Researcher: The target is an HPt domain-containing protein from an unclassified Bradyrhizobium.

Target sequence: MFRSDDGAVKHISESYRHLHGICGIGPTVGFSATGEAAHFAEATLMQAHHESRGLTEEEALSLKKALEHLRVVATSELRLMYQRGG

Starting minibinder: MSEAEYRRILSAARNANNAEGLRELRRIVAEALRRTRSPESRRILRDLLEHVDAYIRIVRRSGGGRAPPRRKAGLVFYVPIAYFLLRFDDQN

Modeller: All structures and binding effects here come from computational prediction, not laboratory measurement.

Researcher: The first trial is D47W/G74R. The binder's Asp47 forms a salt bridge with target Arg71 and touches Thr75, while its Gly74 grazes target Phe31, Leu78 and Met81. What does this do to the strength of the complex?

Modeller: It is predicted to weaken it. No reliable pose emerges, so we keep the starting design. Either large side chain might crowd the interface.

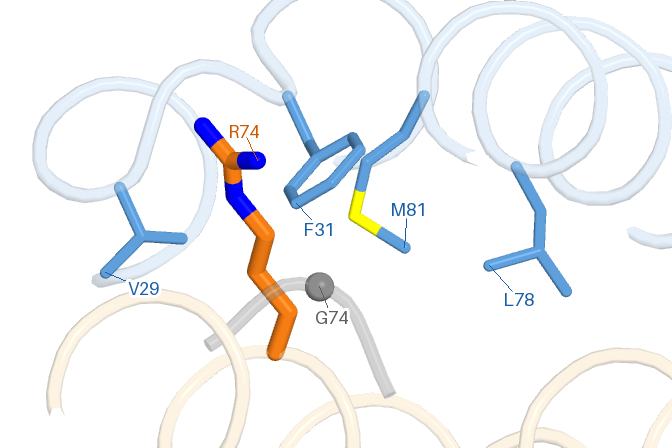
G74R near target Val29, Phe31, Leu78 and Met81, with the old side chain gray, the new one orange and target residues blue. These views use one predicted model apiece and draw its polar contacts as dashes; some don't hold up in repeat predictions, and the text doesn't count them.

Researcher: Say we engineer L85W into the binder, where leucine rests against target Leu67 and Arg71. Gain, loss or no real change?

Modeller: A predicted loss, with no dependable pose. Tryptophan is probably too bulky here, so leucine stays.

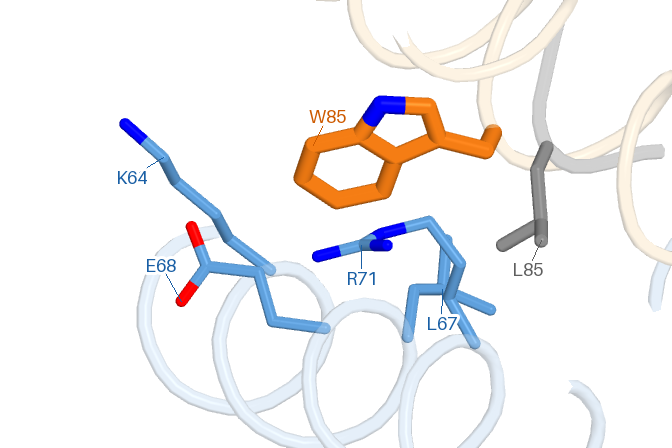
L85W near target Lys64, Leu67, Glu68 and Arg71.

Researcher: The binder's Glu40 and Asp47 both pair with target Arg71. Does E40V/D47S bind more tightly than the best design so far?

Modeller: No, predicted binding is essentially unchanged, and we keep neither mutation. Val40 makes no lasting contact and Ser47 only brushes target Thr75, so those salt bridges appear dispensable.

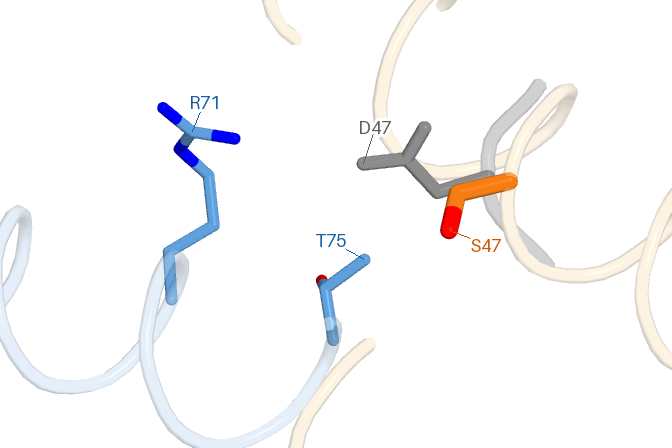
D47S near target Arg71 and Thr75.

Researcher: Next is G74Q/Q91E. Like Gly74, the binder's Gln91 makes only glancing contact, in its case with target Met1 and Phe2. Would this bind less well?

Modeller: No, about as well in the prediction, so neither is kept. Gln74 hydrogen-bonds to the target's Val29 backbone and lies against Phe31 and Met81, while Glu91 touches target Met1. The binder's Arg71 loses a backbone hydrogen bond to target Tyr82, possibly offsetting that.

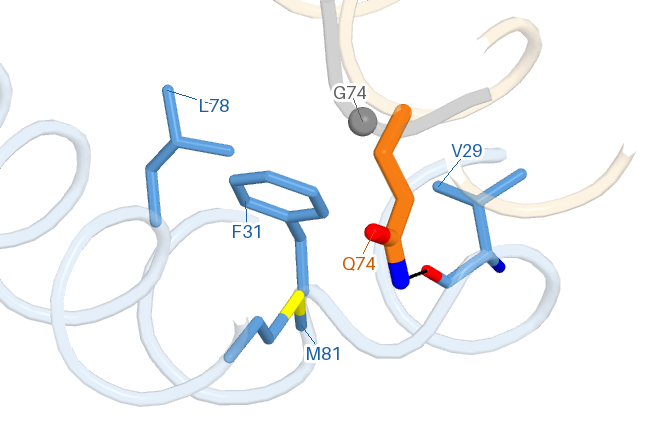
G74Q near target Val29, Phe31, Leu78 and Met81.

Researcher: The binder's Pro80 backbone hydrogen-bonds to target His18, its Phe84 sits against target Ser15, His18, Leu19 and Leu67, and its Arg87 pairs with target Glu14. Should P80V/F84Y/R87H leave binding intact, or change it?

Modeller: Change it for the worse, the prediction says, with no trustworthy pose. Burying a hydroxyl or losing the charge pair could contribute. We drop all three.

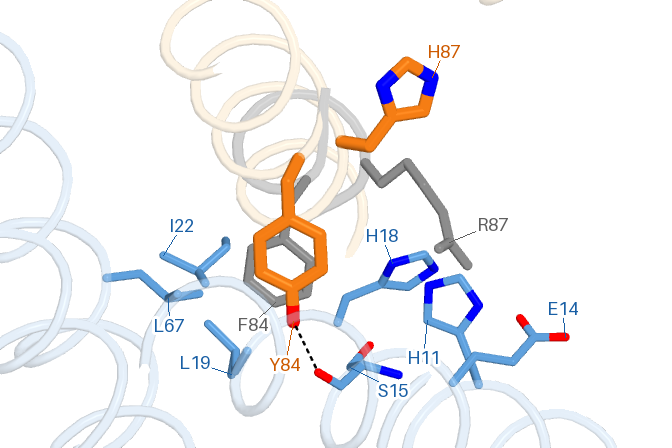
F84Y and R87H near target Glu14, Ser15, His18, Leu19 and Leu67.

Researcher: The binder's Asp89 has no stable contact with the target. What does D89Y do to the complex?

Modeller: It is predicted to strengthen it. Tyr89 hydrogen-bonds to target Glu68, plausibly a better partner for a hydroxyl than for another negative charge. This becomes the best design so far.

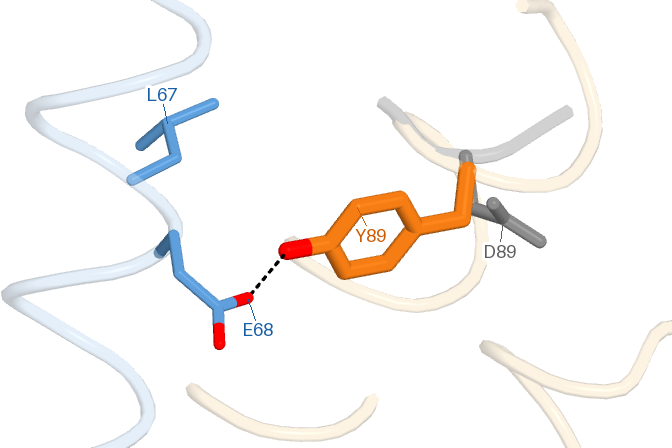
D89Y near target Leu67 and Glu68.

Researcher: Say we introduce R87Y, replacing the arginine paired with target Glu14. Gain, loss or no real change?

Modeller: A computed loss, so it is set aside. Tyr87 meets target Met1, Phe2 and His11, hydrogen-bonding to the histidine. In this design, that apparently cannot repay losing both the Glu14 salt bridge and the one from binder Asp47 to target Arg71.

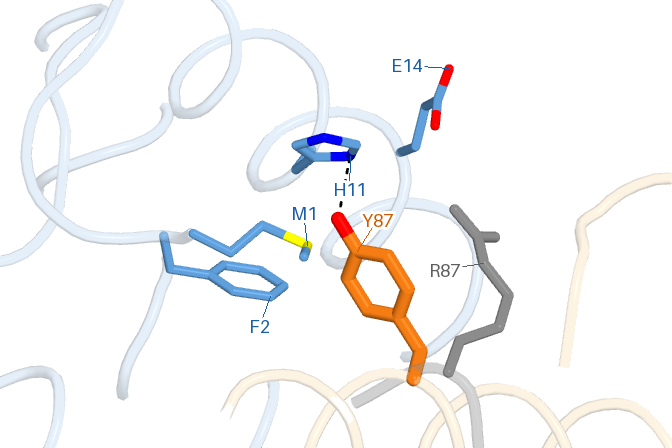
R87Y near target Met1, Phe2, His11 and Glu14.

Researcher: The binder's Gly74 still only skims target Phe31, Leu78 and Met81. Does G74W bind more tightly?

Modeller: No, modelled binding is weaker, so glycine stays. Trp74 leans on target Phe31 and Met81, but the binder's Arg71 loses its hydrogen bond to that methionine's backbone. The large ring may disturb its neighbours.

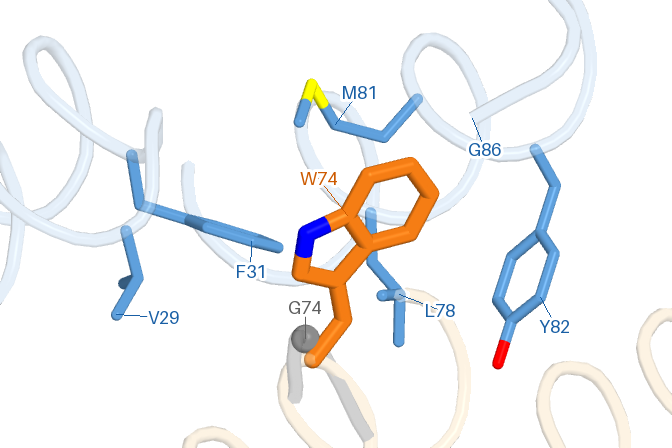
G74W near target Val29, Phe31, Leu78 and Met81.

Researcher: The binder's Arg43 pairs with target Glu68 beside Arg71, and its Tyr55 touches target Tyr82. Its Tyr78 covers target Ala74 and Leu78 and hydrogen-bonds to Thr75. Would R43T/Y55L/Y78A bind less well?

Modeller: Yes, much less well by prediction, with no credible pose. Stripping the Tyr78 ring could leave a central cavity, though the trial cannot single it out. None is kept.

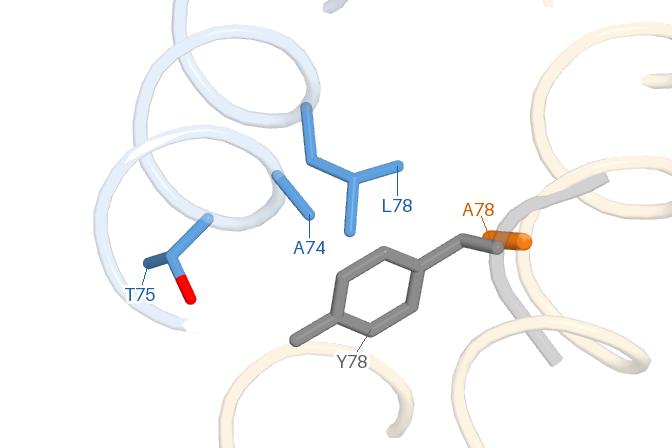
Y78A near target Ala74, Thr75 and Leu78.

Researcher: Now H51E/R71Y/I81D. The binder's His51 contacts target Thr75, Leu78, Arg79 and Tyr82, its Arg71 contacts target Met81 and Tyr82, and its Ile81 contacts target Ile22. Is binding left intact or changed?

Modeller: Changed greatly for the worse in the prediction, and the pose is uncertain. Acids against hydrophobic residues are a plausible cause, but the effects are inseparable. We discard the set.

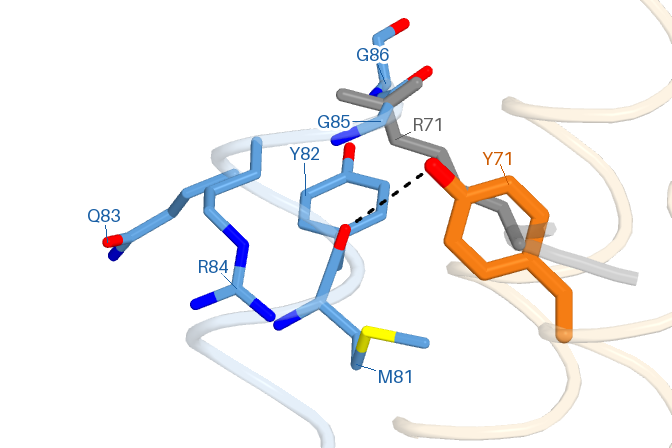
R71Y near target Met81, Tyr82 and Gly85.

Researcher: The binder's Asp47 pairs with target Arg71, its Ile58 touches target Tyr82, and its Tyr89 bonds to target Glu68. What does D47R/I58T/Y89Q do to the complex?

Modeller: It sharply weakens predicted binding, leaving no convincing pose, so none is kept. Arg47 might repel the target's arginine, while the other mutations shrink contacting side chains.

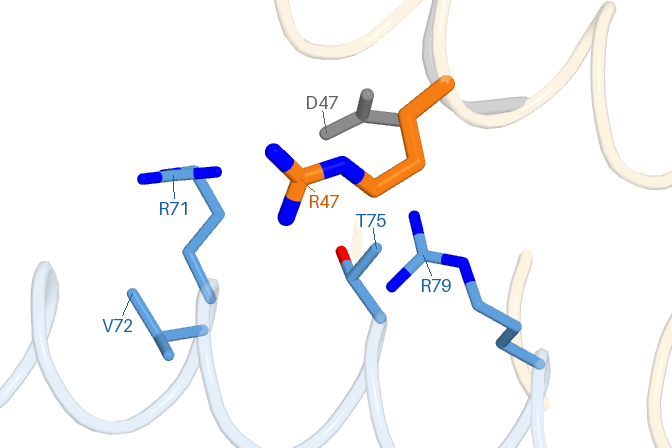
D47R near target Arg71, Thr75 and Arg79, with the designs overlaid.

Researcher: Say we make I58Y/R71L/R87Y. The binder's Ile58 touches target Tyr82, its Arg71 lies along target Met81 and Tyr82, bonding to the Met81 backbone, and its Arg87 pairs with target Glu14. Gain, loss or no real change?

Modeller: A predicted gain, and all three carry forward. The pose shifts. Tyr58 reaches target Tyr82, Gly85 and Gly86, hydrogen-bonding to the Gly85 backbone. Leu71 rests on target Met81 and Tyr82, and Tyr87 on target Met1 and Phe2. The binder's Arg7 now pairs with target Glu14, which may explain why R87Y, unfavourable alone, is tolerated here.

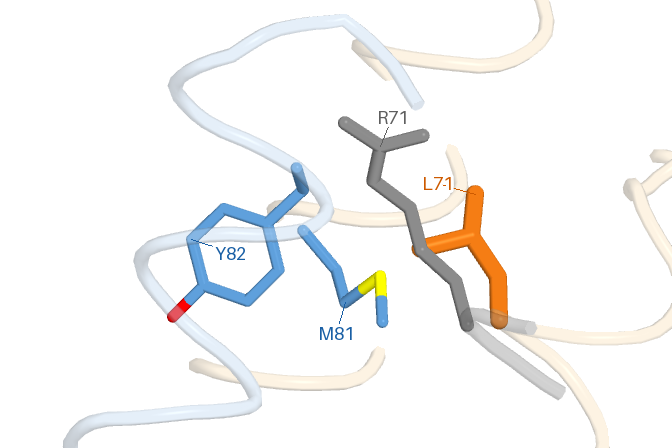
R71L near target Met81 and Tyr82, with the designs overlaid.

Researcher: The binder's Tyr6 now hydrogen-bonds to target His18, and its Gly74 grazes target Phe31 and Leu78. Does Y6F/G74A bind more tightly?

Modeller: No, predicted binding is far weaker, so both are dropped. Phe6 loses hold of the target, while Ala74 meets target Phe31 and Leu78. These contacts don't readily explain so large a decline.

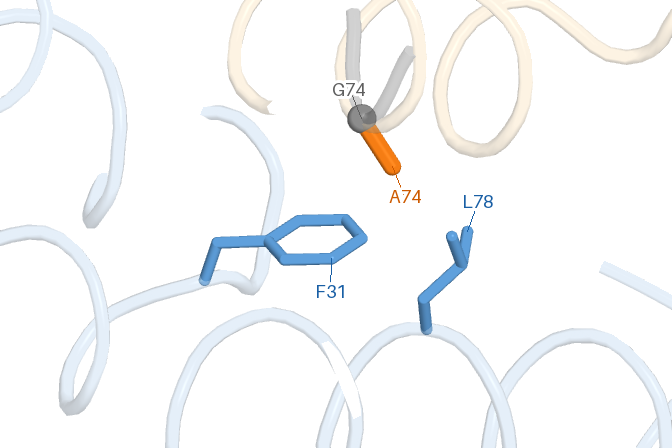
G74A near target Phe31 and Leu78.

Researcher: The binder's His51 touches target Thr75 and Leu78 and bonds to Tyr82. Its Phe84 meets target Ser15, His18 and Leu67, and its Tyr89 meets target Lys64 and Glu68. Would H51I/F84L/Y89D bind less well?

Modeller: No, it is expected to bind about as well, and we keep none. Ile51 retains target Thr75 and Leu78, Leu84 retains target Ser15 and Leu67, and Asp89 disengages. New hydrogen bonds from binder Arg70 and the Leu71 backbone may compensate.

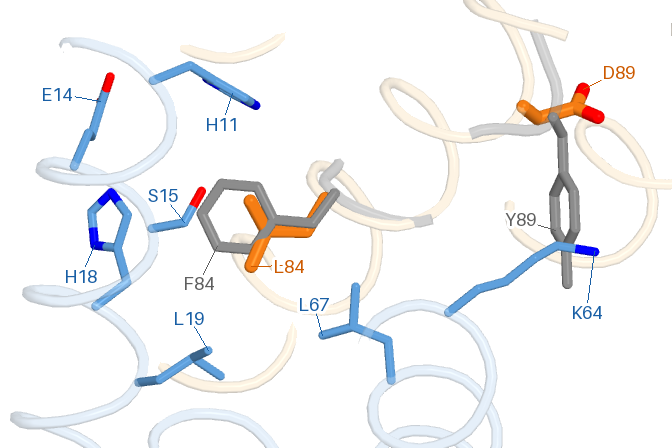
F84L and Y89D near target Ser15, His18, Lys64 and Leu67.

Researcher: The binder's Arg70 touches target Val29 and Met81, its Phe77 nestles among target Ile22, Ile25, Gly26, Val29 and Phe31, and its Asn92 has no steady partner. Should R70W/F77V/N92E leave binding intact?

Modeller: No, the prediction changes greatly for the worse, and all are dropped. Trp70 lies on target Leu78, Met81 and Tyr82, and Glu92 pairs with target Lys64, but Val77 reaches only target Ile22. Emptying that hydrophobic pocket is a likely, though unisolated, cause.

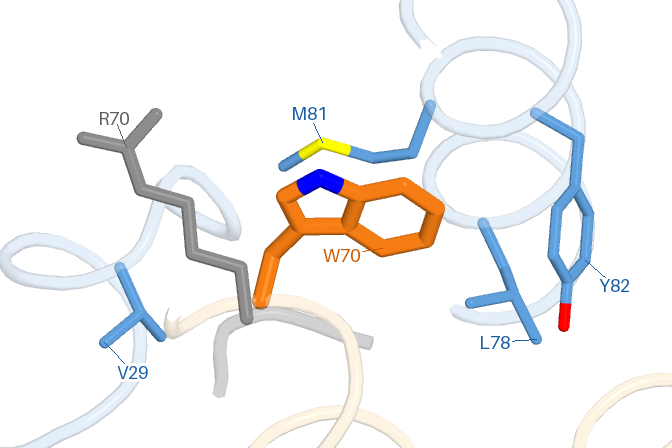
R70W near target Val29, Leu78, Met81 and Tyr82.

Researcher: The binder's Tyr55 now lacks a lasting contact, and its Gly74 still skims target Phe31 and Leu78. What does Y55F/G74Q do to the complex?

Modeller: It strengthens the modelled complex, giving a new best design so far. Phe55 settles on target Tyr82, and Gln74 again bonds to the target's Val29 backbone beside Phe31 and Met81. The binder's His51 also gains contacts, though its Tyr6 and Arg7 lose theirs. Added packing probably helps, but neither mutation earns sole credit.

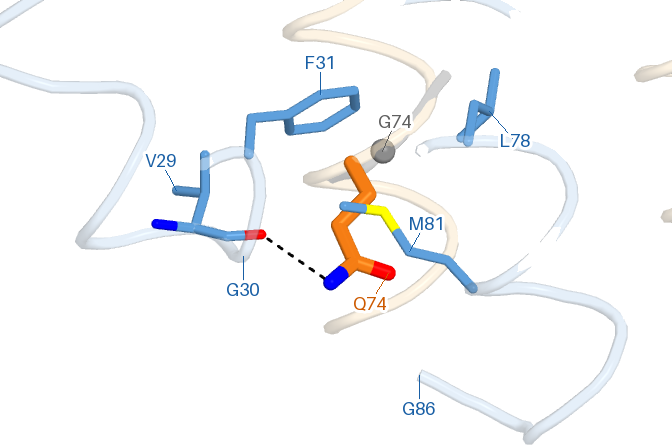
G74Q near target Val29, Phe31 and Met81, with the designs overlaid.

Researcher: Say we make H51I alone. This histidine now hydrogen-bonds to target Thr75, through side chain and backbone, and touches Leu78, Arg79 and Tyr82. Gain, loss or no real change?

Modeller: A large predicted loss, so histidine stays. Ile51 touches only target Leu78, and its side chain cannot hydrogen-bond. It was tolerated earlier, perhaps because His51 was less engaged then or accompanying mutations compensated.

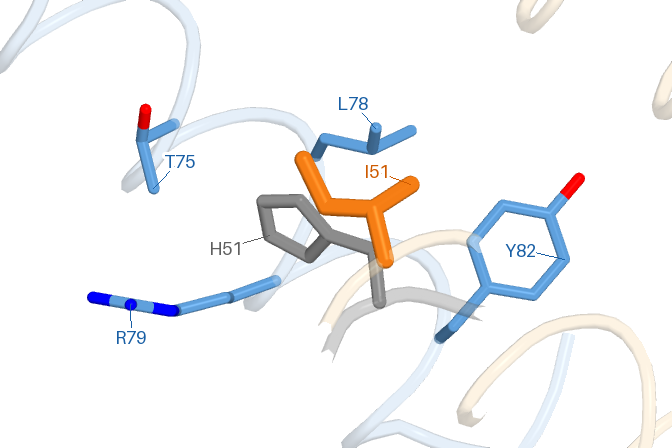
H51I near target Thr75, Leu78, Arg79 and Tyr82.

Researcher: The binder's Leu85 still rests against target Leu67 and Arg71. Does L85V bind more tightly?

Modeller: No, computed binding is much weaker. Valine keeps target Arg71 but loses Leu67. Since tryptophan also fared worse, this site seems to suit leucine's size, and we keep it.

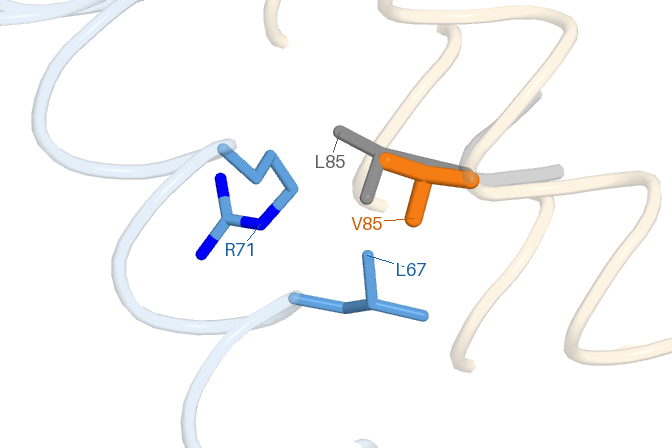
L85V near target Leu67 and Arg71.

Researcher: Which design is best overall?

Modeller: The one carrying Y55F/I58Y/R71L/G74Q/R87Y/D89Y, predicted to bind far better than the start, with a confidently modelled interface.

Final sequence: MSEAEYRRILSAARNANNAEGLRELRRIVAEALRRTRSPESRRILRDLLEHVDAFIRYVRRSGGGRAPPRLKAQLVFYVPIAYFLLYFYDQN

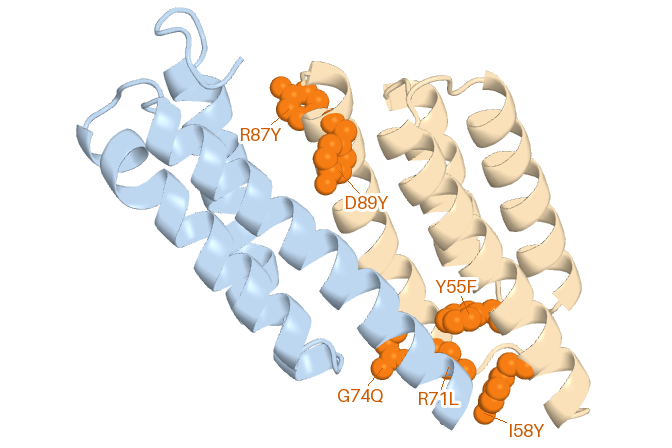
The final complex, with the target pale blue, the binder pale orange and side chains that differ from the start as orange spheres.

Researcher: What does this target want from a binder?

Modeller: The predictions favour a well-fitted hydrophobic face on the binder's fourth helix: Phe77 in the pocket by target Ile22 and Phe31, Tyr78 over target Leu78, and Ile81 against target Ile22. The binder's Phe84, Leu85 and Phe88 gather around target Leu67. Leucine looks especially well sized at 85, and may suffice at 84.

Around target Tyr82 and Gly85, they favour binder Phe55, Tyr58 and Leu71, though these arrived in combinations. They also favour side chains that both pack and hydrogen-bond: His51 at target Thr75, Gln74 at the target's Val29 backbone, and Tyr89 by target Glu68.

They disfavour tryptophan at binder positions 74 and 85 and, less certainly, small residues at 77 or 78, an acid at 81, or a positive charge at 47 facing target Arg71. Tyr87 and Ile51 fare differently in different designs, so each mutation needs judging alongside its neighbours.